A binding site made mostly of β-strands poses a mixed chemical problem. On this target, a PilZ domain-containing protein from Erythrobacteraceae, greasy side chains lie among lysines, an arginine and a glutamine. A binder has to cover the nonpolar surface while finding partners for any polar groups it takes away from water.

The target sequence: MQTRTTNRQGSDIVLNCRAPVQPAQAILCDISETGCRIELFDGHVDKGATIFFEIDERNEIAGQIVWVRGNEAGVKFMHKLGGAVRRALEL

The starting binder, a 121-residue nanobody: QVQLVESGGGLVQAGGSLRLSCAASGFTISTFMMWWYRQAPGKEREWVAAIDASGSYTWYADSVKGRFTISRDNAKNTVYLQMNSLKPEDTAVYYCNVVIPGEEEDEYDYWGQGTQVTVSA

All structures and outcomes here were computed, not measured. Numbering is sequential along each chain, not by an antibody scheme. Each candidate added binder mutations to the parent, the best design up to that point, in the recognition loops CDR1, CDR2 or CDR3.

Once P101R+Y108I+D109Y was introduced, the predicted interaction weakened sharply. In the parent's CDR3, Pro101 had rested against target Lys47 and Val66, Tyr108 had touched target Met1, and Asp109 had formed a salt bridge with target Lys76. Adding a positive charge and removing a negative one near lysines may have hurt, but the candidate had no reliable pose to inspect.

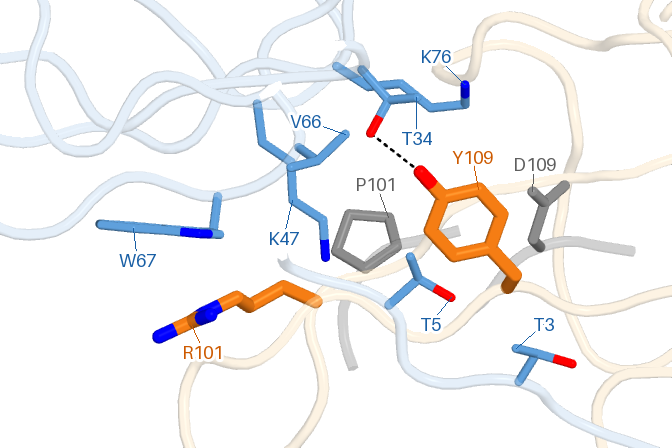
P101R+D109Y near target Lys47, Val66 and Lys76, with old side chains in gray, new ones in orange and target residues in blue. Here and below, any dashes link polar atoms that lie close in one sampled model; the text goes by what most predictions agree on, which may be fewer bonds.

Carrying I51L+E105Y+E107R, the binder was predicted to attach more firmly, and it became the parent. Its Glu105 had paired with target Arg69 but sat near the target's negative Glu72. Tyrosine hydrogen-bonded to both and kept contact with target Trp67, plausibly relieving a repulsion. Binder position 107 gave up a salt bridge to target Arg4 and brought a positive charge near target Lys76, while position 51 made no steady contact. Tyr105 looked the likeliest contributor, though it was not tested alone.

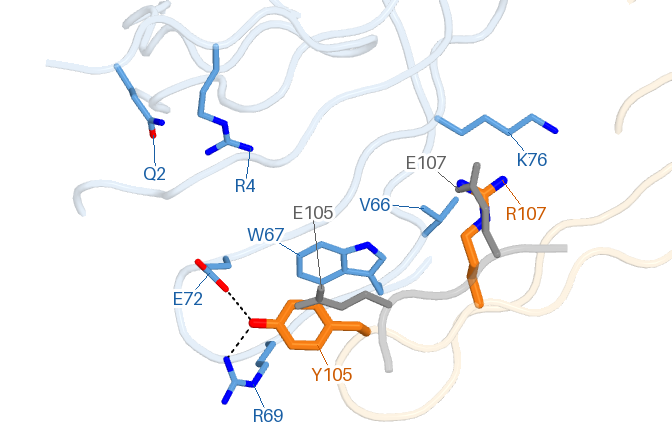
E105Y+E107R with target Arg4, Trp67, Arg69, Glu72 and Lys76.

For modelled binding, S56R+Y57W+D106E was beneficial, and all three mutations were carried forward. In CDR2, Tyr57 had lain against target Phe52, and the larger tryptophan also reached target Pro20, perhaps burying more nonpolar surface. The new Arg56 only grazed target Val21, and Glu106 stayed as marginal to the interface as the aspartate had been.

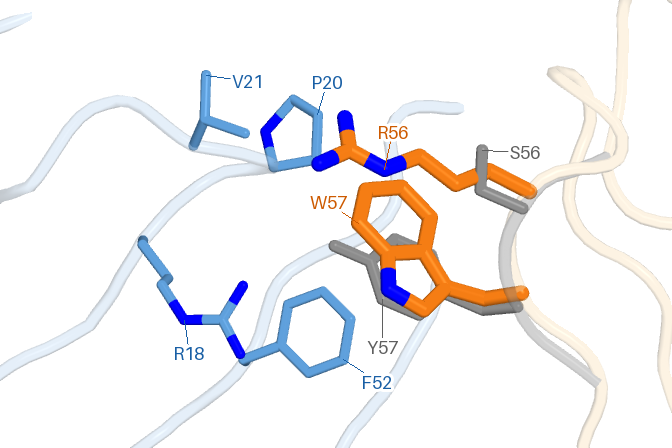
S56R+Y57W with target Pro20, Val21 and Phe52.

The binder bearing P101V+Y105E+R107S fell far short of the parent in the predictions. Its Val101 and Ser107 kept their predecessors' packing partners. Its Glu105 regained the salt bridge to target Arg69 but lost the tyrosine's hydrogen bond to target Glu72, and binder Tyr37 let go of target Lys76. Other hydrogen bonds formed, so the contacts did not fully explain so large a drop.

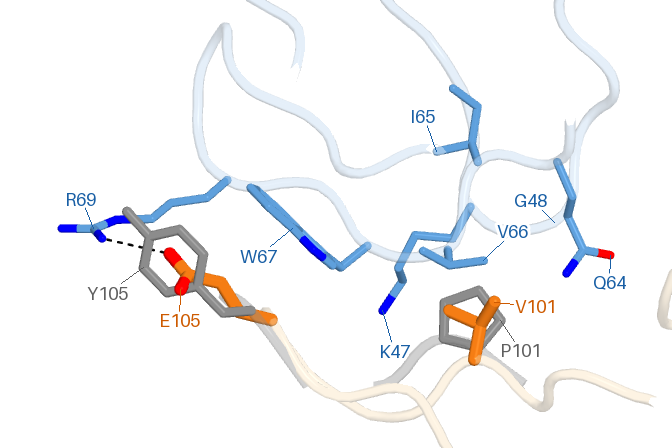
P101V+Y105E with target Lys47, Val66, Trp67 and Arg69.

What R56T did to computed binding was essentially nothing, and the parent kept Arg56. Threonine lost the arginine's faint touch on target Val21, which apparently contributed little.

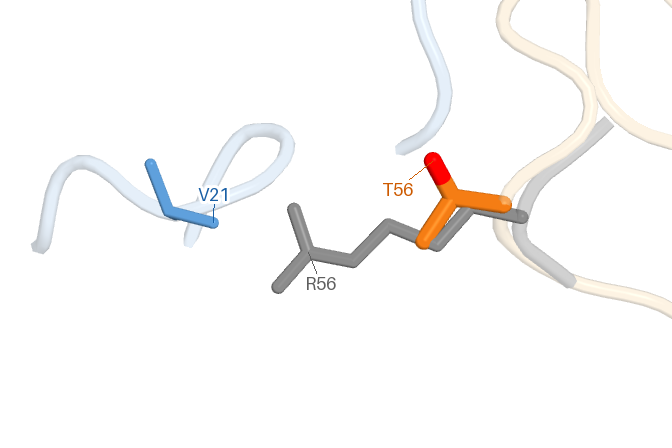
R56T with target Val21.

With E106P in place, the modelled interaction became much weaker. Binder Glu106 had only brushed target Val66 and Trp67, yet the candidate could not be placed with confidence. Proline restricts the backbone and removes its amide hydrogen, so it may have disturbed the shape of CDR3.

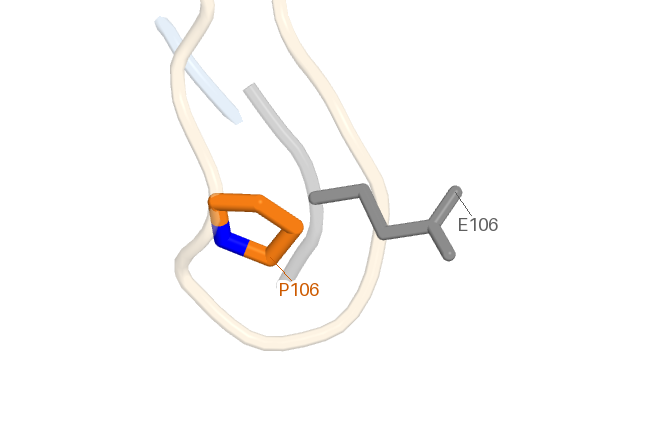
E106P, with no target residue near enough to draw.

Carrying D52N+R56K+E104R, the binder was expected to attach far less firmly, and no dependable pose emerged. Its Asp52 and Arg56 had made only glancing contacts, but its Glu104 had formed a salt bridge with target Arg69. Reversing that charge was the obvious suspect, although the three effects could not be separated.

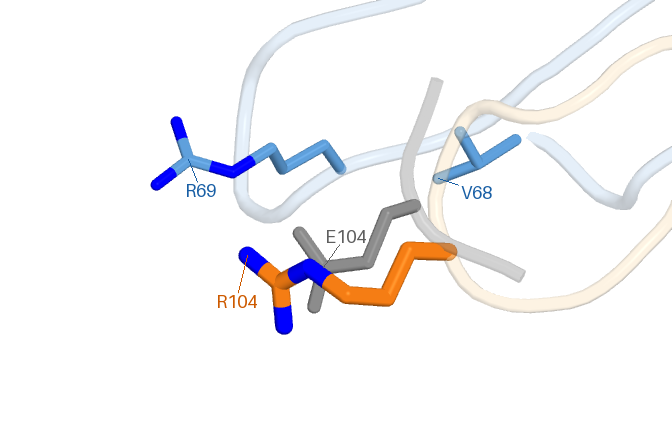
E104R laid onto the parent's pose, with target Val68 and Arg69.

M33S was beneficial for predicted binding and gave the next parent. In CDR1, Met33 had leaned on target Thr50, Gln64 and Met78. Serine gave up the threonine contact but hydrogen-bonded to the glutamine, and a backbone hydrogen bond to that residue returned. Nearby, binder Phe32 met target Gly48, and binder Trp35 exchanged a hydrogen bond to target Gln64 for one to the backbone of target Phe77. A small polar side chain seemingly let CDR1 settle better, despite some lost CDR2 contacts.

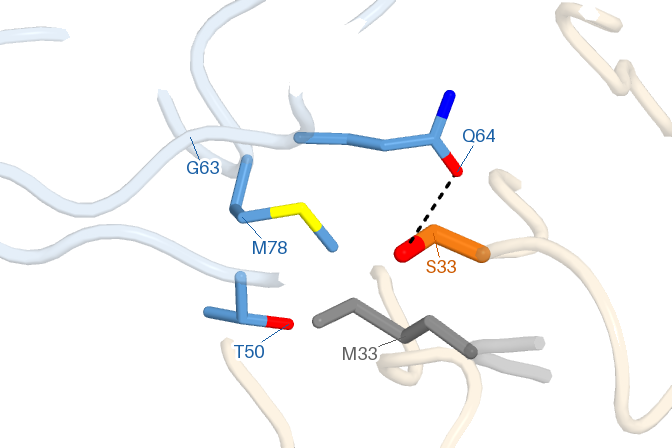
M33S with target Thr50, Gln64 and Met78.

The binder bearing V99L+R107S+D109E was computed to underperform the parent. Its Leu99 preserved valine's backbone hydrogen bond to target Gln64, its Ser107 still touched target Val66, and its Glu109 gained a salt bridge to target Lys76. However, binder Tyr37 lost its hydrogen bond to that lysine, and binder Trp35 and Trp47 lost contacts with target Phe77 and Met78, respectively. The new charge pair apparently did not cover those costs.

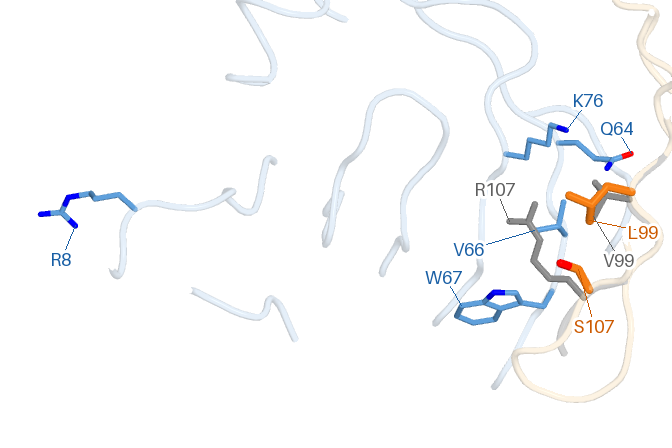
V99L+R107S with target Gln64, Val66 and Lys76.

The effect of D52T+A53I+Y105A was to reduce predicted binding greatly, leaving the pose uncertain. Alanine could replace neither the tyrosine ring against target Trp67 nor its hydrogen bonds to target Arg69 and Glu72. The CDR2 mutations may also have mattered, since Asp52 had by now been hydrogen-bonding to target Thr50, and Ala53 had sat just within reach of target Gly48.

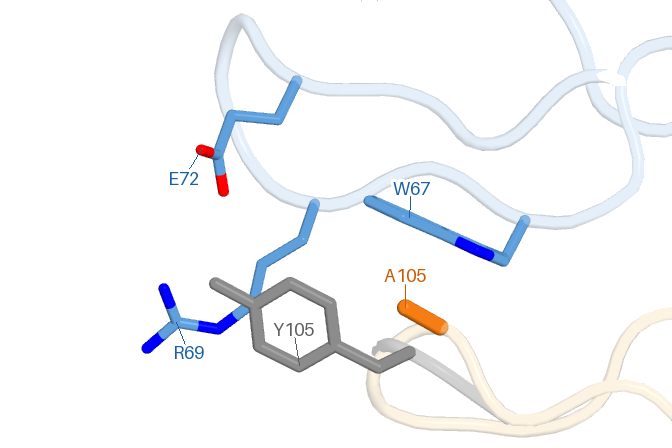
Y105A laid onto the parent's pose, with target Trp67, Arg69 and Glu72.

Once G102R was introduced, the computed interaction weakened severely, with no convincing arrangement of the complex. Binder Gly102 had made a backbone hydrogen bond to target Lys47. The loop may need glycine's conformational freedom, or a positive charge may be unwelcome near that lysine.

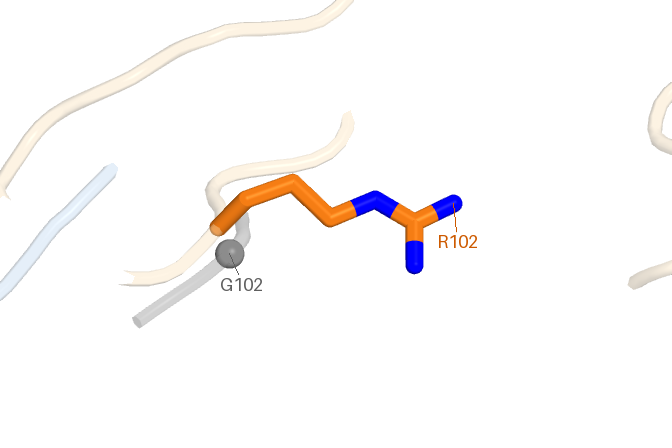
G102R laid onto the parent's pose, with no target residue near enough to draw.

With W35F+P101M+Y110Q, the binder was predicted to hold on much less firmly, and its placement was unresolved. Its Trp35 had contacted target Gln64, Lys76 and Met78 while hydrogen-bonding to the target backbone, which a phenylalanine ring cannot do. Binder Tyr110 had no steady contact, but replacing Pro101 could have shared the blame.

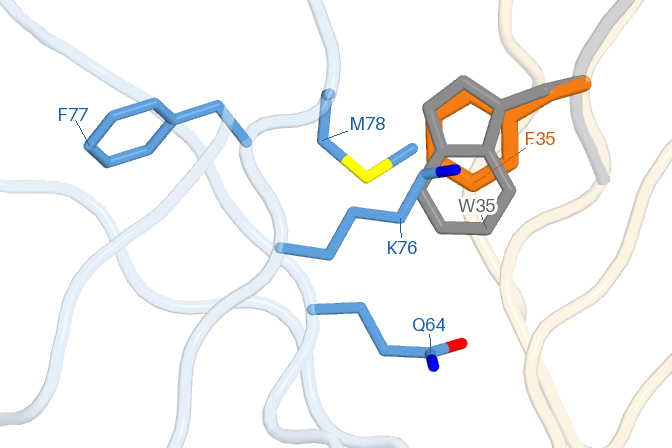
W35F laid onto the parent's pose, with target Gln64, Lys76, Phe77 and Met78.

For modelled binding, A50M was highly detrimental. The small methyl group of binder Ala50 had sat against target Met78. No trustworthy pose was found for the candidate, but methionine probably needed more room than this spot offered.

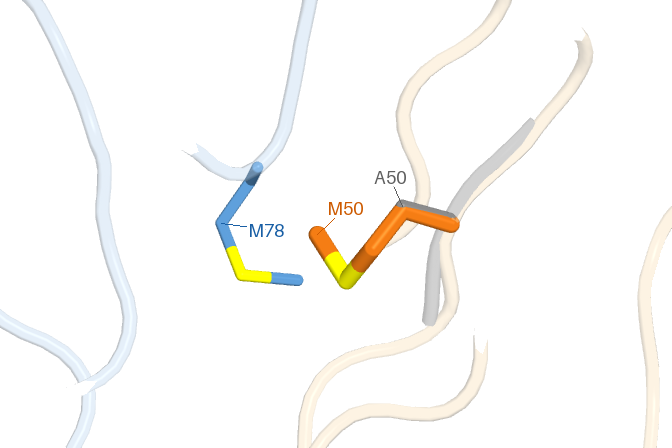
A50M laid onto the parent's pose, with target Met78.

The binder bearing P101I did far worse than the parent in the predictions and had no well-defined pose. Isoleucine is nonpolar and could in principle cover target Lys47 and Val66 as proline had, which suggested that the backbone constraint of the ring mattered.

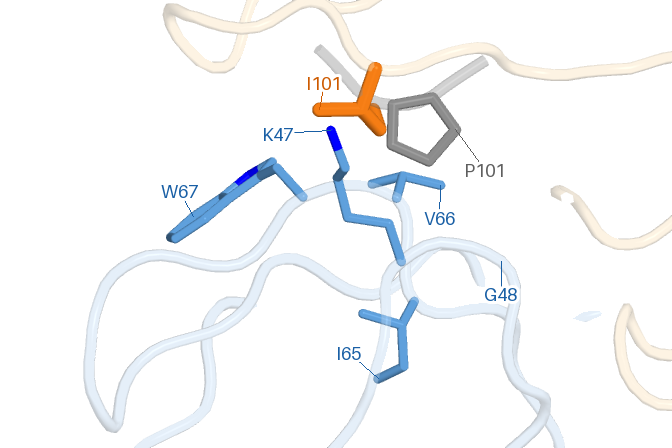
P101I with target Lys47, Val66 and Trp67.

What W59H+D109W+Y110H did to expected binding was cut it steeply, leaving the new contacts unknown. Binder Trp59 had spread across target Phe52, Ala62, Met78 and His79, a largely nonpolar patch that the smaller, more polar histidine would probably cover poorly. The other two positions had lacked steady contacts, though their mutations could not be ruled out.

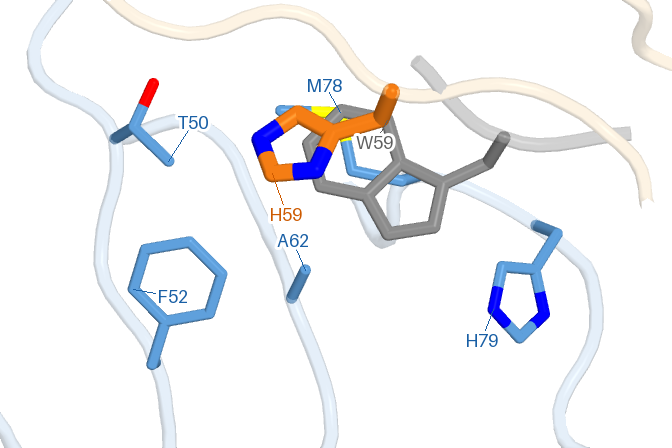
W59H with target Phe52, Ala62, Met78 and His79.

After P101A, the predicted interaction weakened drastically, again without a reliable pose. Alanine was unlikely to crowd target Lys47 or Val66, so excess bulk could not be the common explanation at this position. Proline's particular shape and rigidity fitted the results better.

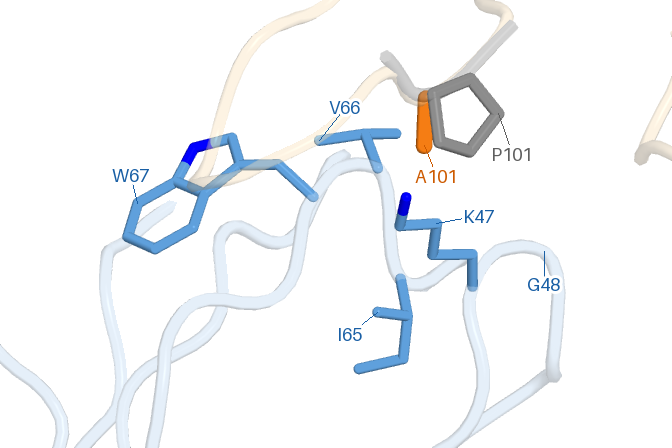
P101A laid onto the parent's pose, with target Lys47, Val66 and Trp67.

Carrying A50S+P101E+Y105E, the binder was modelled as attaching less firmly. Its Ser50 hydrogen-bonded to the backbone of target Met78, and its Glu101 and Glu105 formed salt bridges with target Lys47 and Arg69, respectively. Lost were the proline's contact with target Val66, the tyrosine's hydrogen bond to target Glu72 and several CDR1 contacts. The new charge pairs may have softened the loss of proline without making up for it.

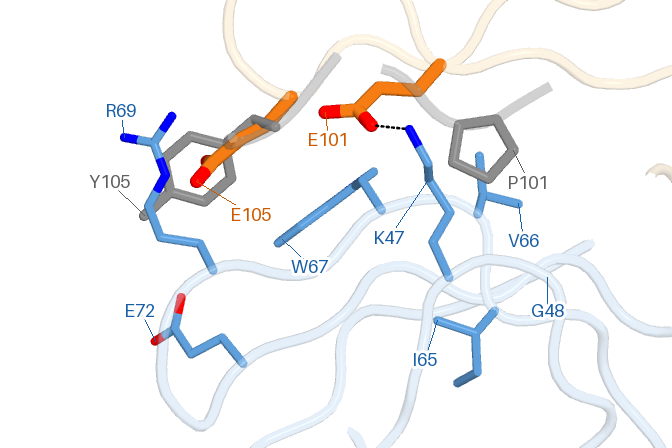
P101E+Y105E with target Lys47, Val66, Trp67, Arg69 and Glu72.

V99I+Y105I+D109S was strongly detrimental to computed binding, and the complex could not be confidently modelled. Binder Val99 had fitted against target Val66 and Lys76, while binder Asp109 had no steady partner. Isoleucine at 105 lacked both the ring and the hydroxyl of tyrosine, a plausible cause that this combination did not isolate.

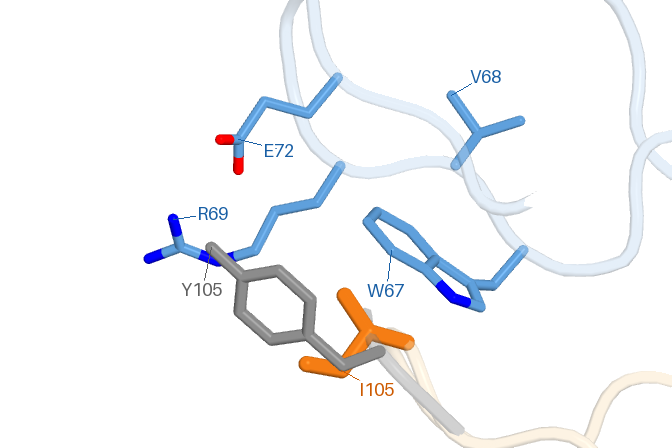
Y105I laid onto the parent's pose, with target Trp67, Arg69 and Glu72.

The best design overall carried M33S+I51L+S56R+Y57W+E105Y+D106E+E107R. It had a confidently modelled interface and was predicted to bind far better than the starting nanobody.

Its sequence: QVQLVESGGGLVQAGGSLRLSCAASGFTISTFSMWWYRQAPGKEREWVAALDASGRWTWYADSVKGRFTISRDNAKNTVYLQMNSLKPEDTAVYYCNVVIPGEEYERYDYWGQGTQVTVSA

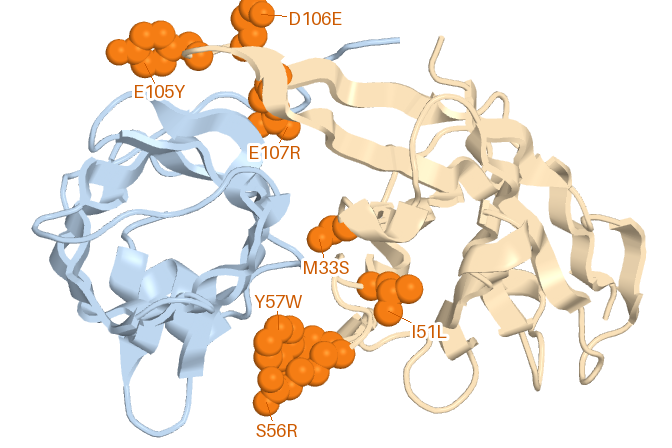
The final complex, with the target in pale blue, the binder in pale orange and the side chains that differ from the start as orange spheres.

The predictions favored a binder with broad aromatic side chains over the target's Phe52 and Met78 region, supplied by Trp35, Trp57, Trp59 and the framework's Trp47. Among these they favored small residues: a polar Ser33 to hydrogen-bond with target Gln64, and Ala50 to leave room for target Met78. In CDR3, the preferred arrangement put Val99 and Pro101 against target Val66, Gly102 and Glu103 at target Lys47, Glu104 at target Arg69, and a neutral, hydrogen-bonding Tyr105 beside target Trp67, Arg69 and Glu72. Single mutations supported the choices at binder positions 33, 50, 101 and 102, while the others rested on combined mutations or contacts alone.

The predictions argued against bulk at binder position 50, replacing Pro101, arginine at 102 and proline at 106. Less directly, they also disfavored shrinking the interface aromatics, placing a positive charge opposite target Arg69, and gaining salt bridges at the expense of existing packing and hydrogen bonds.